Antibody Fv designs against a bacterial HicB family antitoxin

Target, a type II toxin-antitoxin system HicB family antitoxin: MLYRIPLVFTPQPEGGYTVTSPVLPELITEGDTLEEANANVRDALDAVLELYAEQRRPLPAGIAVPAQGEVVWSDSLVPCR

Starting Fv: VH: QVQLVQSGAEVKKPGSSVKVSCKASGGTFSYHPISWVRQAPGQGLEWMGWIVPSDGETNYAQKFQGRVIITADESSNTAYMELNSLKSEDTAVYYCAKKVLGYTASSGGVTTNIEVIWGQGTMVTVSS VL: DIVLTQTPLSLPVSLGDQASISCRSSQSMPDSLGNSQLHWYLQKPGQSPKLLIYKASNRASGVPDRFSGSGSGTDFTLKISRVEAEDLGVYFCSQKQPGPRYTFGAGTKLELK

Computed backbone of the complex, before any changes:
Amino acid sequence: MLYRIPLVFTPQPEGGYTVTSPVLPELITEGDTLEEANANVRDALDAVLELYAEQRRPLPAGIAVPAQGEVVWSDSLVPCR
Amino acid sequence: QVQLVQSGAEVKKPGSSVKVSCKASGGTFSYHPISWVRQAPGQGLEWMGWIVPSDGETNYAQKFQGRVIITADESSNTAYMELNSLKSEDTAVYYCAKKVLGYTASSGGVTTNIEVIWGQGTMVTVSS
Amino acid sequence: DIVLTQTPLSLPVSLGDQASISCRSSQSMPDSLGNSQLHWYLQKPGQSPKLLIYKASNRASGVPDRFSGSGSGTDFTLKISRVEAEDLGVYFCSQKQPGPRYTFGAGTKLELK
């Protein structure tokens, strides 16, 4: 099962990013670089998904990707060189 | 569980260079900055710079630009700090440090924990 | 560069006293969520520094609740409600600045009278 989770990377004035999600209010993390922020998102997301499972809460509607065979588009953020 | 273990103490002459190592264990090495901080005897902490091991991105304090080189080797999980053109005022304990964020799910939501893991410090003495 | 000015530089106390340490930043740097990127460390004699307070007011894991941080903008305070012997040492504030880079205050030595 795949989930497509929208993320908001907000540049911090000092550098780095704060990361939130409009569909998962419990998802809040950060990083001093884009790479650190991306790595921390994975760990934060795992904890948020665990929370929903423990609370038996349904995940937000519309984030599940169809289970079988369909094309999935996604976006990627990469560092500027 | 993250640990940072540094190389041993060094005695150096003015004008020479020193290279201090910092080996990380118990966590992800590649994507998180490792910082270097020094402390002269009886004085405060002075941040020198950091490196992101995966792509070699560095950021140096202005005071050390041109004298400090921070590198990392992902295959050995080791960061290095090299300081060139040593002077007596470079006598200090040199620390590596790493910020680690943890996340715990509980009935009250997700709790974010921040820890900063420090190496044990490496004494570098610069004397004639 | 951002300059952090700590006061006092030395704070003599008796055990059980309340202690208060100030850190003033030359420039306000809140993050996009409004958090101050101002942190407090304790360094005991012969030891590496340890994080006490992050983002002005959040206690790090394992830090007793007698430690509290407050402040915003450019003025920050660390308070110890009842000083214990294990609290003696040097307290540093630290702030993230553009780059990102980091700076430290000069330190406040908490010591017995």

The site on the target was strongly acidic. It included strand and loop residues from T10 to T20 and from E26 to T33, followed by a helical stretch from E35 to Q55. Residues are numbered sequentially along each chain, without an antibody numbering scheme. All structures and binding outcomes here were computed, and none was measured. Each design was made from, and compared with, the working design, meaning the best one up to that point.

1. Heavy-chain A105F enlarged a CDR-H3 alanine that rested against target E50 and L51. The mutation was predicted to be harmless, and the starting Fv remained the working design. Phenylalanine kept both contacts and reached target A47, so there seemed to be room for a ring but little reward for it.

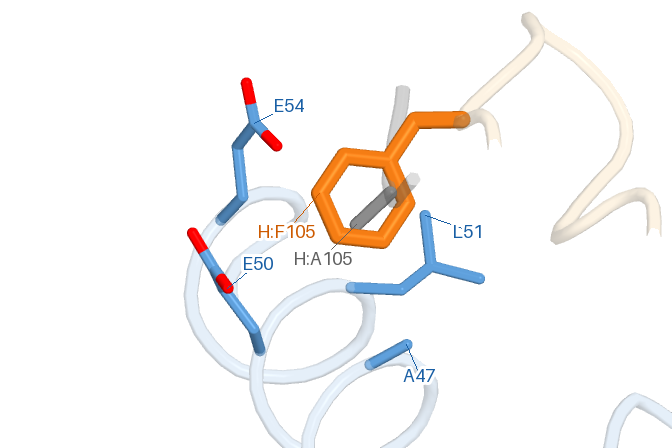
Heavy-chain A105F beside target A47, E50, L51 and E54, with the old side chain gray, the new one orange and target residues blue. Dashes in these pictures mark polar contacts in a single prediction; the description keeps to bonds found in a majority of the models.

2. Heavy-chain Y103H replaced a CDR-H3 tyrosine that hydrogen-bonded to target T29 and lay against T29, D43 and A44. This was predicted to be helpful and became the working design. Histidine preserved those contacts, added side-chain and backbone hydrogen bonds to target D43, and touched N40. Its compact ring, with two nitrogens, probably suited a polar spot between strand and helix.

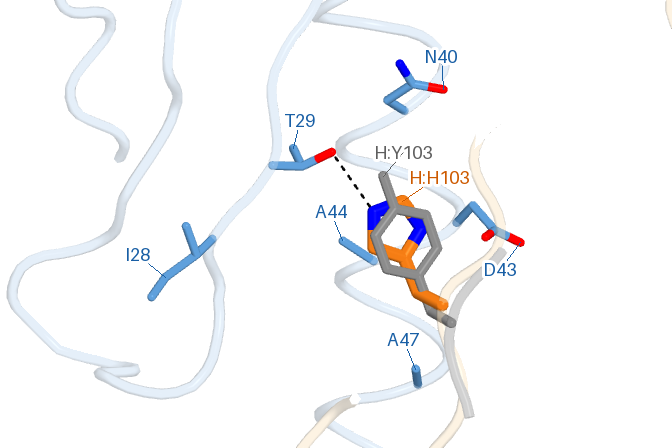
Heavy-chain Y103H with target T29, N40, D43 and A44.

3. Light-chain M29Q/P98R/Y102R altered a methionine lying on target P13 and E14, a proline on E14, and a tyrosine hydrogen-bonded to D32. Predicted to be harmless, the set was not kept. Glutamine retained only target E14, light-chain R98 hardly reached it, and light-chain R102 formed a salt bridge with target D32. The new charge pair may have been offset by lost packing.

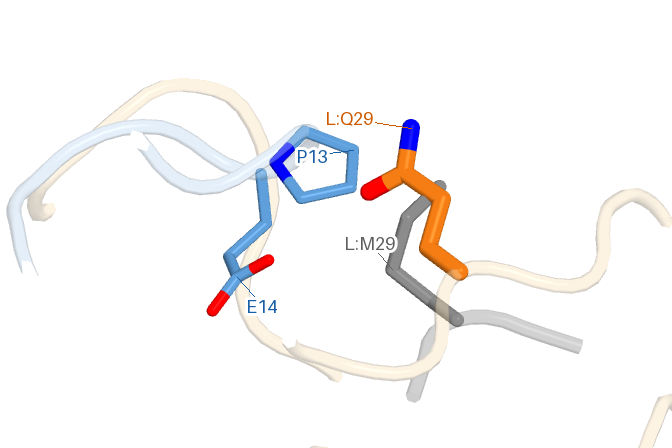
Light-chain M29Q with target P13 and E14.

4. Heavy-chain G102K was combined with light-chain P100S. The glycine had grazed target D43, and the proline had sat against E14, G15 and D32. The pair was predicted to be helpful and was carried forward. Lysine still only grazed target D43, serine touched just E14, and heavy-chain L101 settled onto target E30. Extra positive charge near an acidic surface or a more flexible CDR-L3 could have contributed, but neither mutation was tested alone.

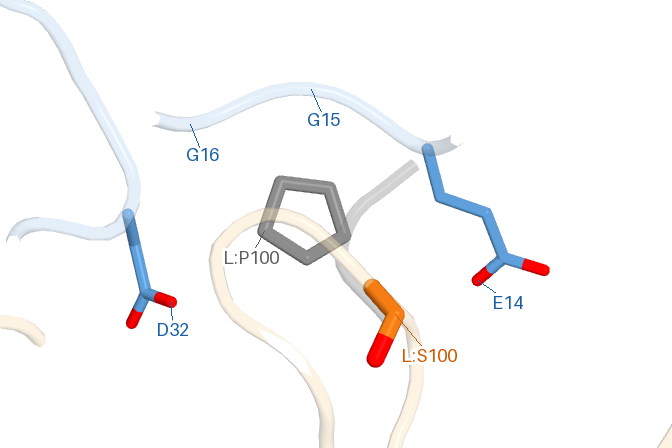
Light-chain P100S with target E14, G15, G16 and D32.

5. In light-chain L33M/Q37R/K55I, the leucine had contacted target T18, while the glutamine and lysine had held target E30 by a hydrogen bond and a salt bridge, respectively. The combination was predicted to be very harmful and was discarded. Methionine stayed on target T18 and arginine paired with E30, but isoleucine made no stable contact, and heavy-chain L101 came off target E30. Disturbing the arrangement around this glutamate was a plausible cause, though no single mutation could be blamed.

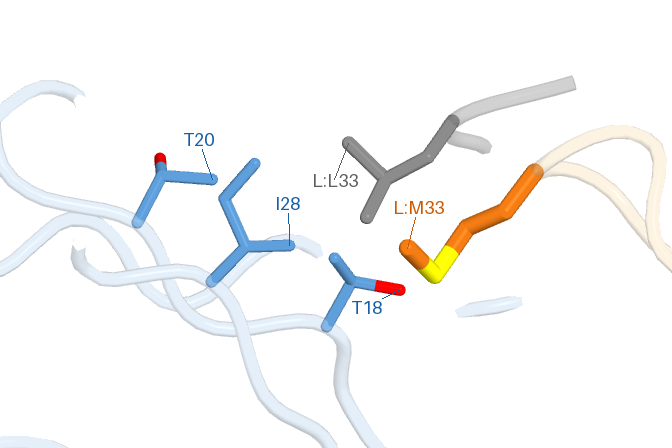
Light-chain L33M with target T18, T20 and I28.

6. Heavy-chain H103Y put tyrosine back in place of the histidine that bonded to target T29 and D43. The predicted effect was very harmful, so histidine stayed. Tyrosine kept the bond to target T29 but lost both bonds to D43 and the contact with N40, suggesting that the grip on the helix mattered.

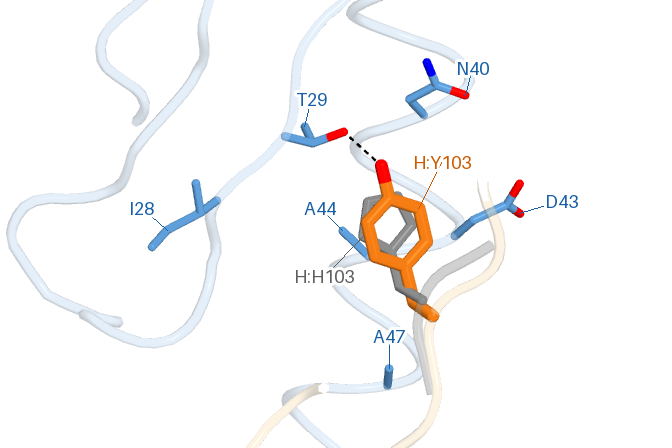
Heavy-chain H103Y with target T29, N40, D43 and A44.

7. Light-chain R101D reversed the charge of a CDR-L3 residue that only brushed target E14. It was predicted to be harmful and was dropped. Aspartate had no lasting target contact, and heavy-chain W50 and L101 lost their packing on target T33 and E30. A negative charge facing so acidic a site was probably unfavorable even at a distance.

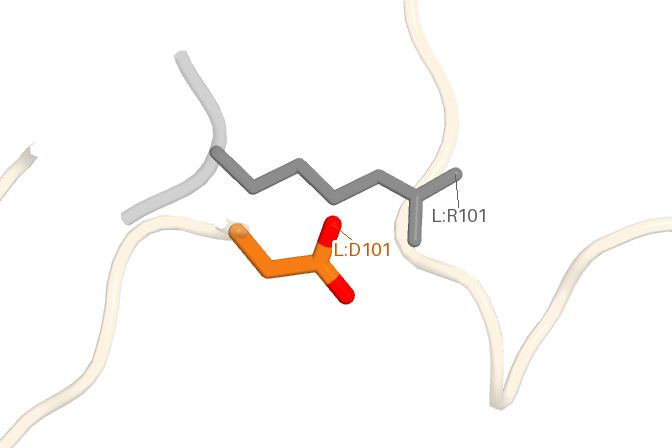
Light-chain R101D, with the old binder laid onto the new pose and no target residue close enough to draw.

8. Heavy-chain H103Y was joined by light-chain L33F/S100A. The histidine had bridged target T29 and D43, the leucine had touched T18, and the serine had touched E14. Together they were predicted to be harmful, leaving the working design unchanged. Tyrosine again lacked the bonds to target D43. Phenylalanine spread over target T18, T20 and I28, and alanine made a backbone bond to E14 while contacting G15 and D32. These gains may have softened the loss seen with tyrosine alone.

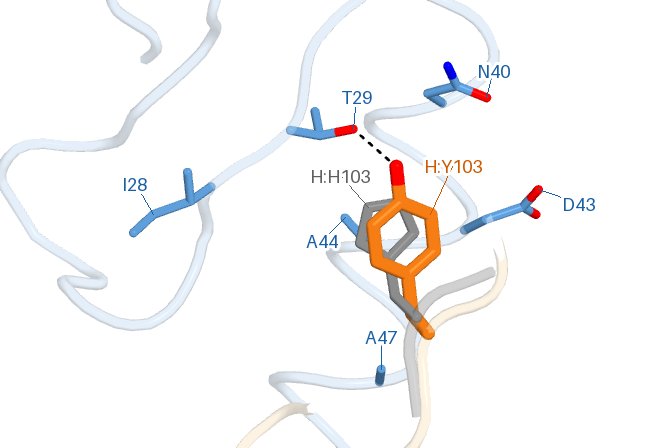
Heavy-chain H103Y with target I28, T29, N40, D43 and A44.

9. Heavy-chain H32N/I114M and light-chain Q97N changed three peripheral residues. The histidine had skimmed target E36 and N40, the isoleucine had no regular contact, and the glutamine had skimmed D32. The result was predicted to be helpful, and all three entered the working design. The new residues only lightly touched target E36, E30 and E14, respectively, which did not explain the gain. It may have been indirect, since heavy-chain K99 acquired a salt bridge with target E36 and heavy-chain V52 met target E35.

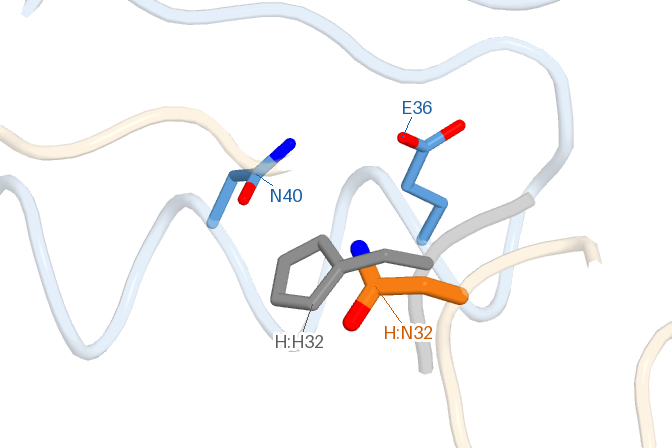
Heavy-chain H32N with target E36 and N40.

10. Heavy-chain H103S came with light-chain Q37K/K96R. The histidine had bonded to target T29 and D43, the glutamine to E30, and the lysine to D32 and the G15 backbone. This design was predicted to be harmful and was set aside. Light-chain K37 formed salt bridges with target E14 and E30, and light-chain R96 with target E14 and D32. Serine, however, gave up target T29, N40 and the side-chain bond to D43, a loss that the added charge pairs perhaps could not repay.

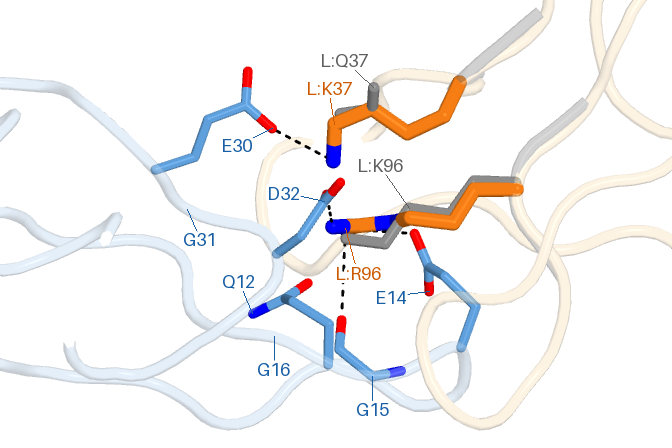
Light-chain K96R and Q37K with target E14, G15, E30 and D32.

11. Heavy-chain S106Q and light-chain P98E replaced residues with only glancing contacts, on target L51 and target P13 to G15, respectively. They were predicted to be harmless and were not retained. Glutamine had no consistent contact and glutamate stayed marginal to target P13 and E14, so both positions probably lay at the tolerant rim.

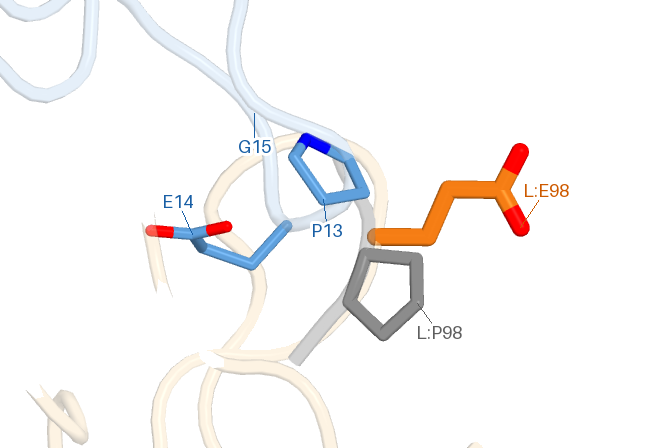
Light-chain P98E with target P13, E14 and G15.

12. Heavy-chain Y31N removed a CDR-H1 ring that leaned on target A39. This mutation was predicted to be very harmful, and tyrosine was kept. The complex could not be modelled with confidence, so no new contacts could be assigned. A small polar side chain may have failed to cover the helix as the ring did.

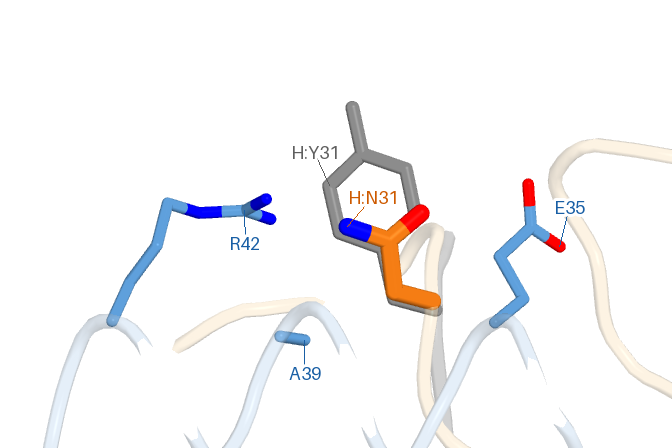
Heavy-chain Y31N with target E35, A39 and R42.

13. Light-chain P30I exchanged a CDR-L1 proline on the fringe of target P13 and E14. The swap was predicted to be harmless, and the working design stood. Isoleucine did not engage the target, and contacts elsewhere were both gained and lost. The position apparently contributed little directly.

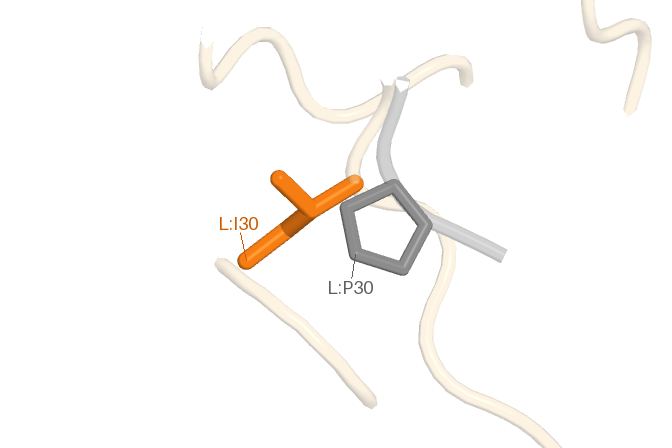
Light-chain P30I, with no target residue close enough to draw.

14. Heavy-chain N32H/L101K replaced an asparagine just touching target E36 and a leucine nestled against E30 and N40. Predicted to be harmful, the pair was rejected. Histidine packed against target E36, and lysine formed a salt bridge with E30 while keeping N40, but light-chain S32 lost its hydrogen bonds to target Q12. Leucine's nonpolar fit may have been worth more than the charge pair, although the return to histidine could also have contributed.

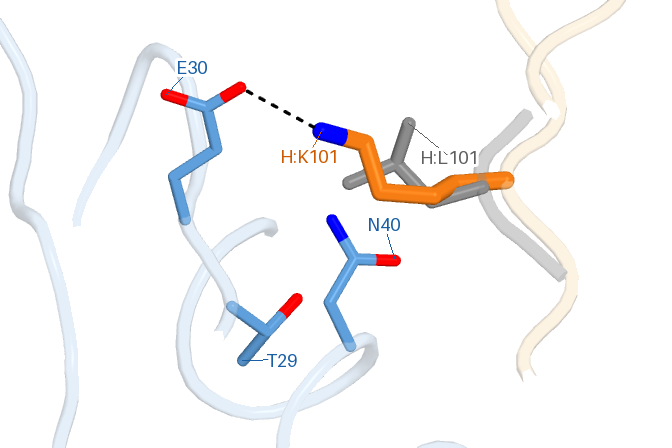
Heavy-chain L101K with target T29, E30 and N40.

15. Heavy-chain H103Y was tested in the newer working design, where histidine still linked target T29 and D43. Once more it was predicted to be very harmful and was not adopted. The bonds to target D43 disappeared, and both the ring and heavy-chain L101 lost contact with target N40, again pointing to a weaker hold on the helix.

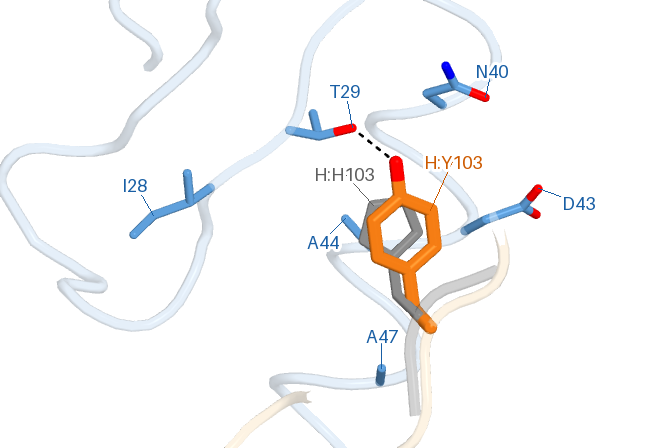
Heavy-chain H103Y with target T29, N40, D43 and A44.

The best design overall was design 9, which carried heavy-chain H32N/G102K/Y103H/I114M and light-chain Q97N/P100S. It had a confidently modelled interface and was predicted to bind far better than the starting Fv.

Final Fv: VH: QVQLVQSGAEVKKPGSSVKVSCKASGGTFSYNPISWVRQAPGQGLEWMGWIVPSDGETNYAQKFQGRVIITADESSNTAYMELNSLKSEDTAVYYCAKKVLKHTASSGGVTTNMEVIWGQGTMVTVSS VL: DIVLTQTPLSLPVSLGDQASISCRSSQSMPDSLGNSQLHWYLQKPGQSPKLLIYKASNRASGVPDRFSGSGSGTDFTLKISRVEAEDLGVYFCSQKNPGSRYTFGAGTKLELK

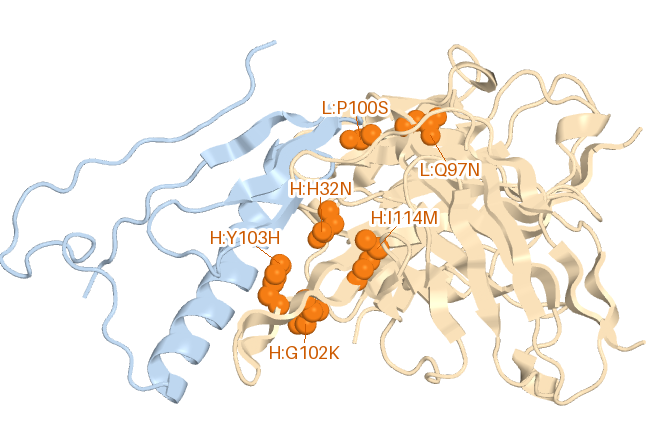
The whole final complex, with the target pale blue, the binder pale orange and side chains that differ from the start shown as orange spheres.

The predictions most clearly favored histidine at heavy-chain 103, bonding to both target T29 and D43, and tyrosine over asparagine at heavy-chain 31, against target A39. Nonpolar heavy-chain L101 on target E30 and N40, and heavy-chain V110 on target A47, V48 and L51, supplied further modelled packing. The acidic center was met by lysines: heavy-chain K99 with target D32 and E36, light-chain K55 with target E30, and light-chain K96 with target D32. Light-chain S32, Q37, S100 and Y102 added hydrogen bonds, although none of these supporting residues was mutated alone.

The predictions favored keeping that network and avoiding tyrosine, and probably serine, at heavy-chain 103, as well as an acid at light-chain 101. More salt bridges were not enough, since every design that brought a new lysine or arginine onto target E30 fared worse, always alongside other mutations. Heavy-chain 105 and 106 and light-chain 30 and 98 tolerated the changes tried, with no predicted gain.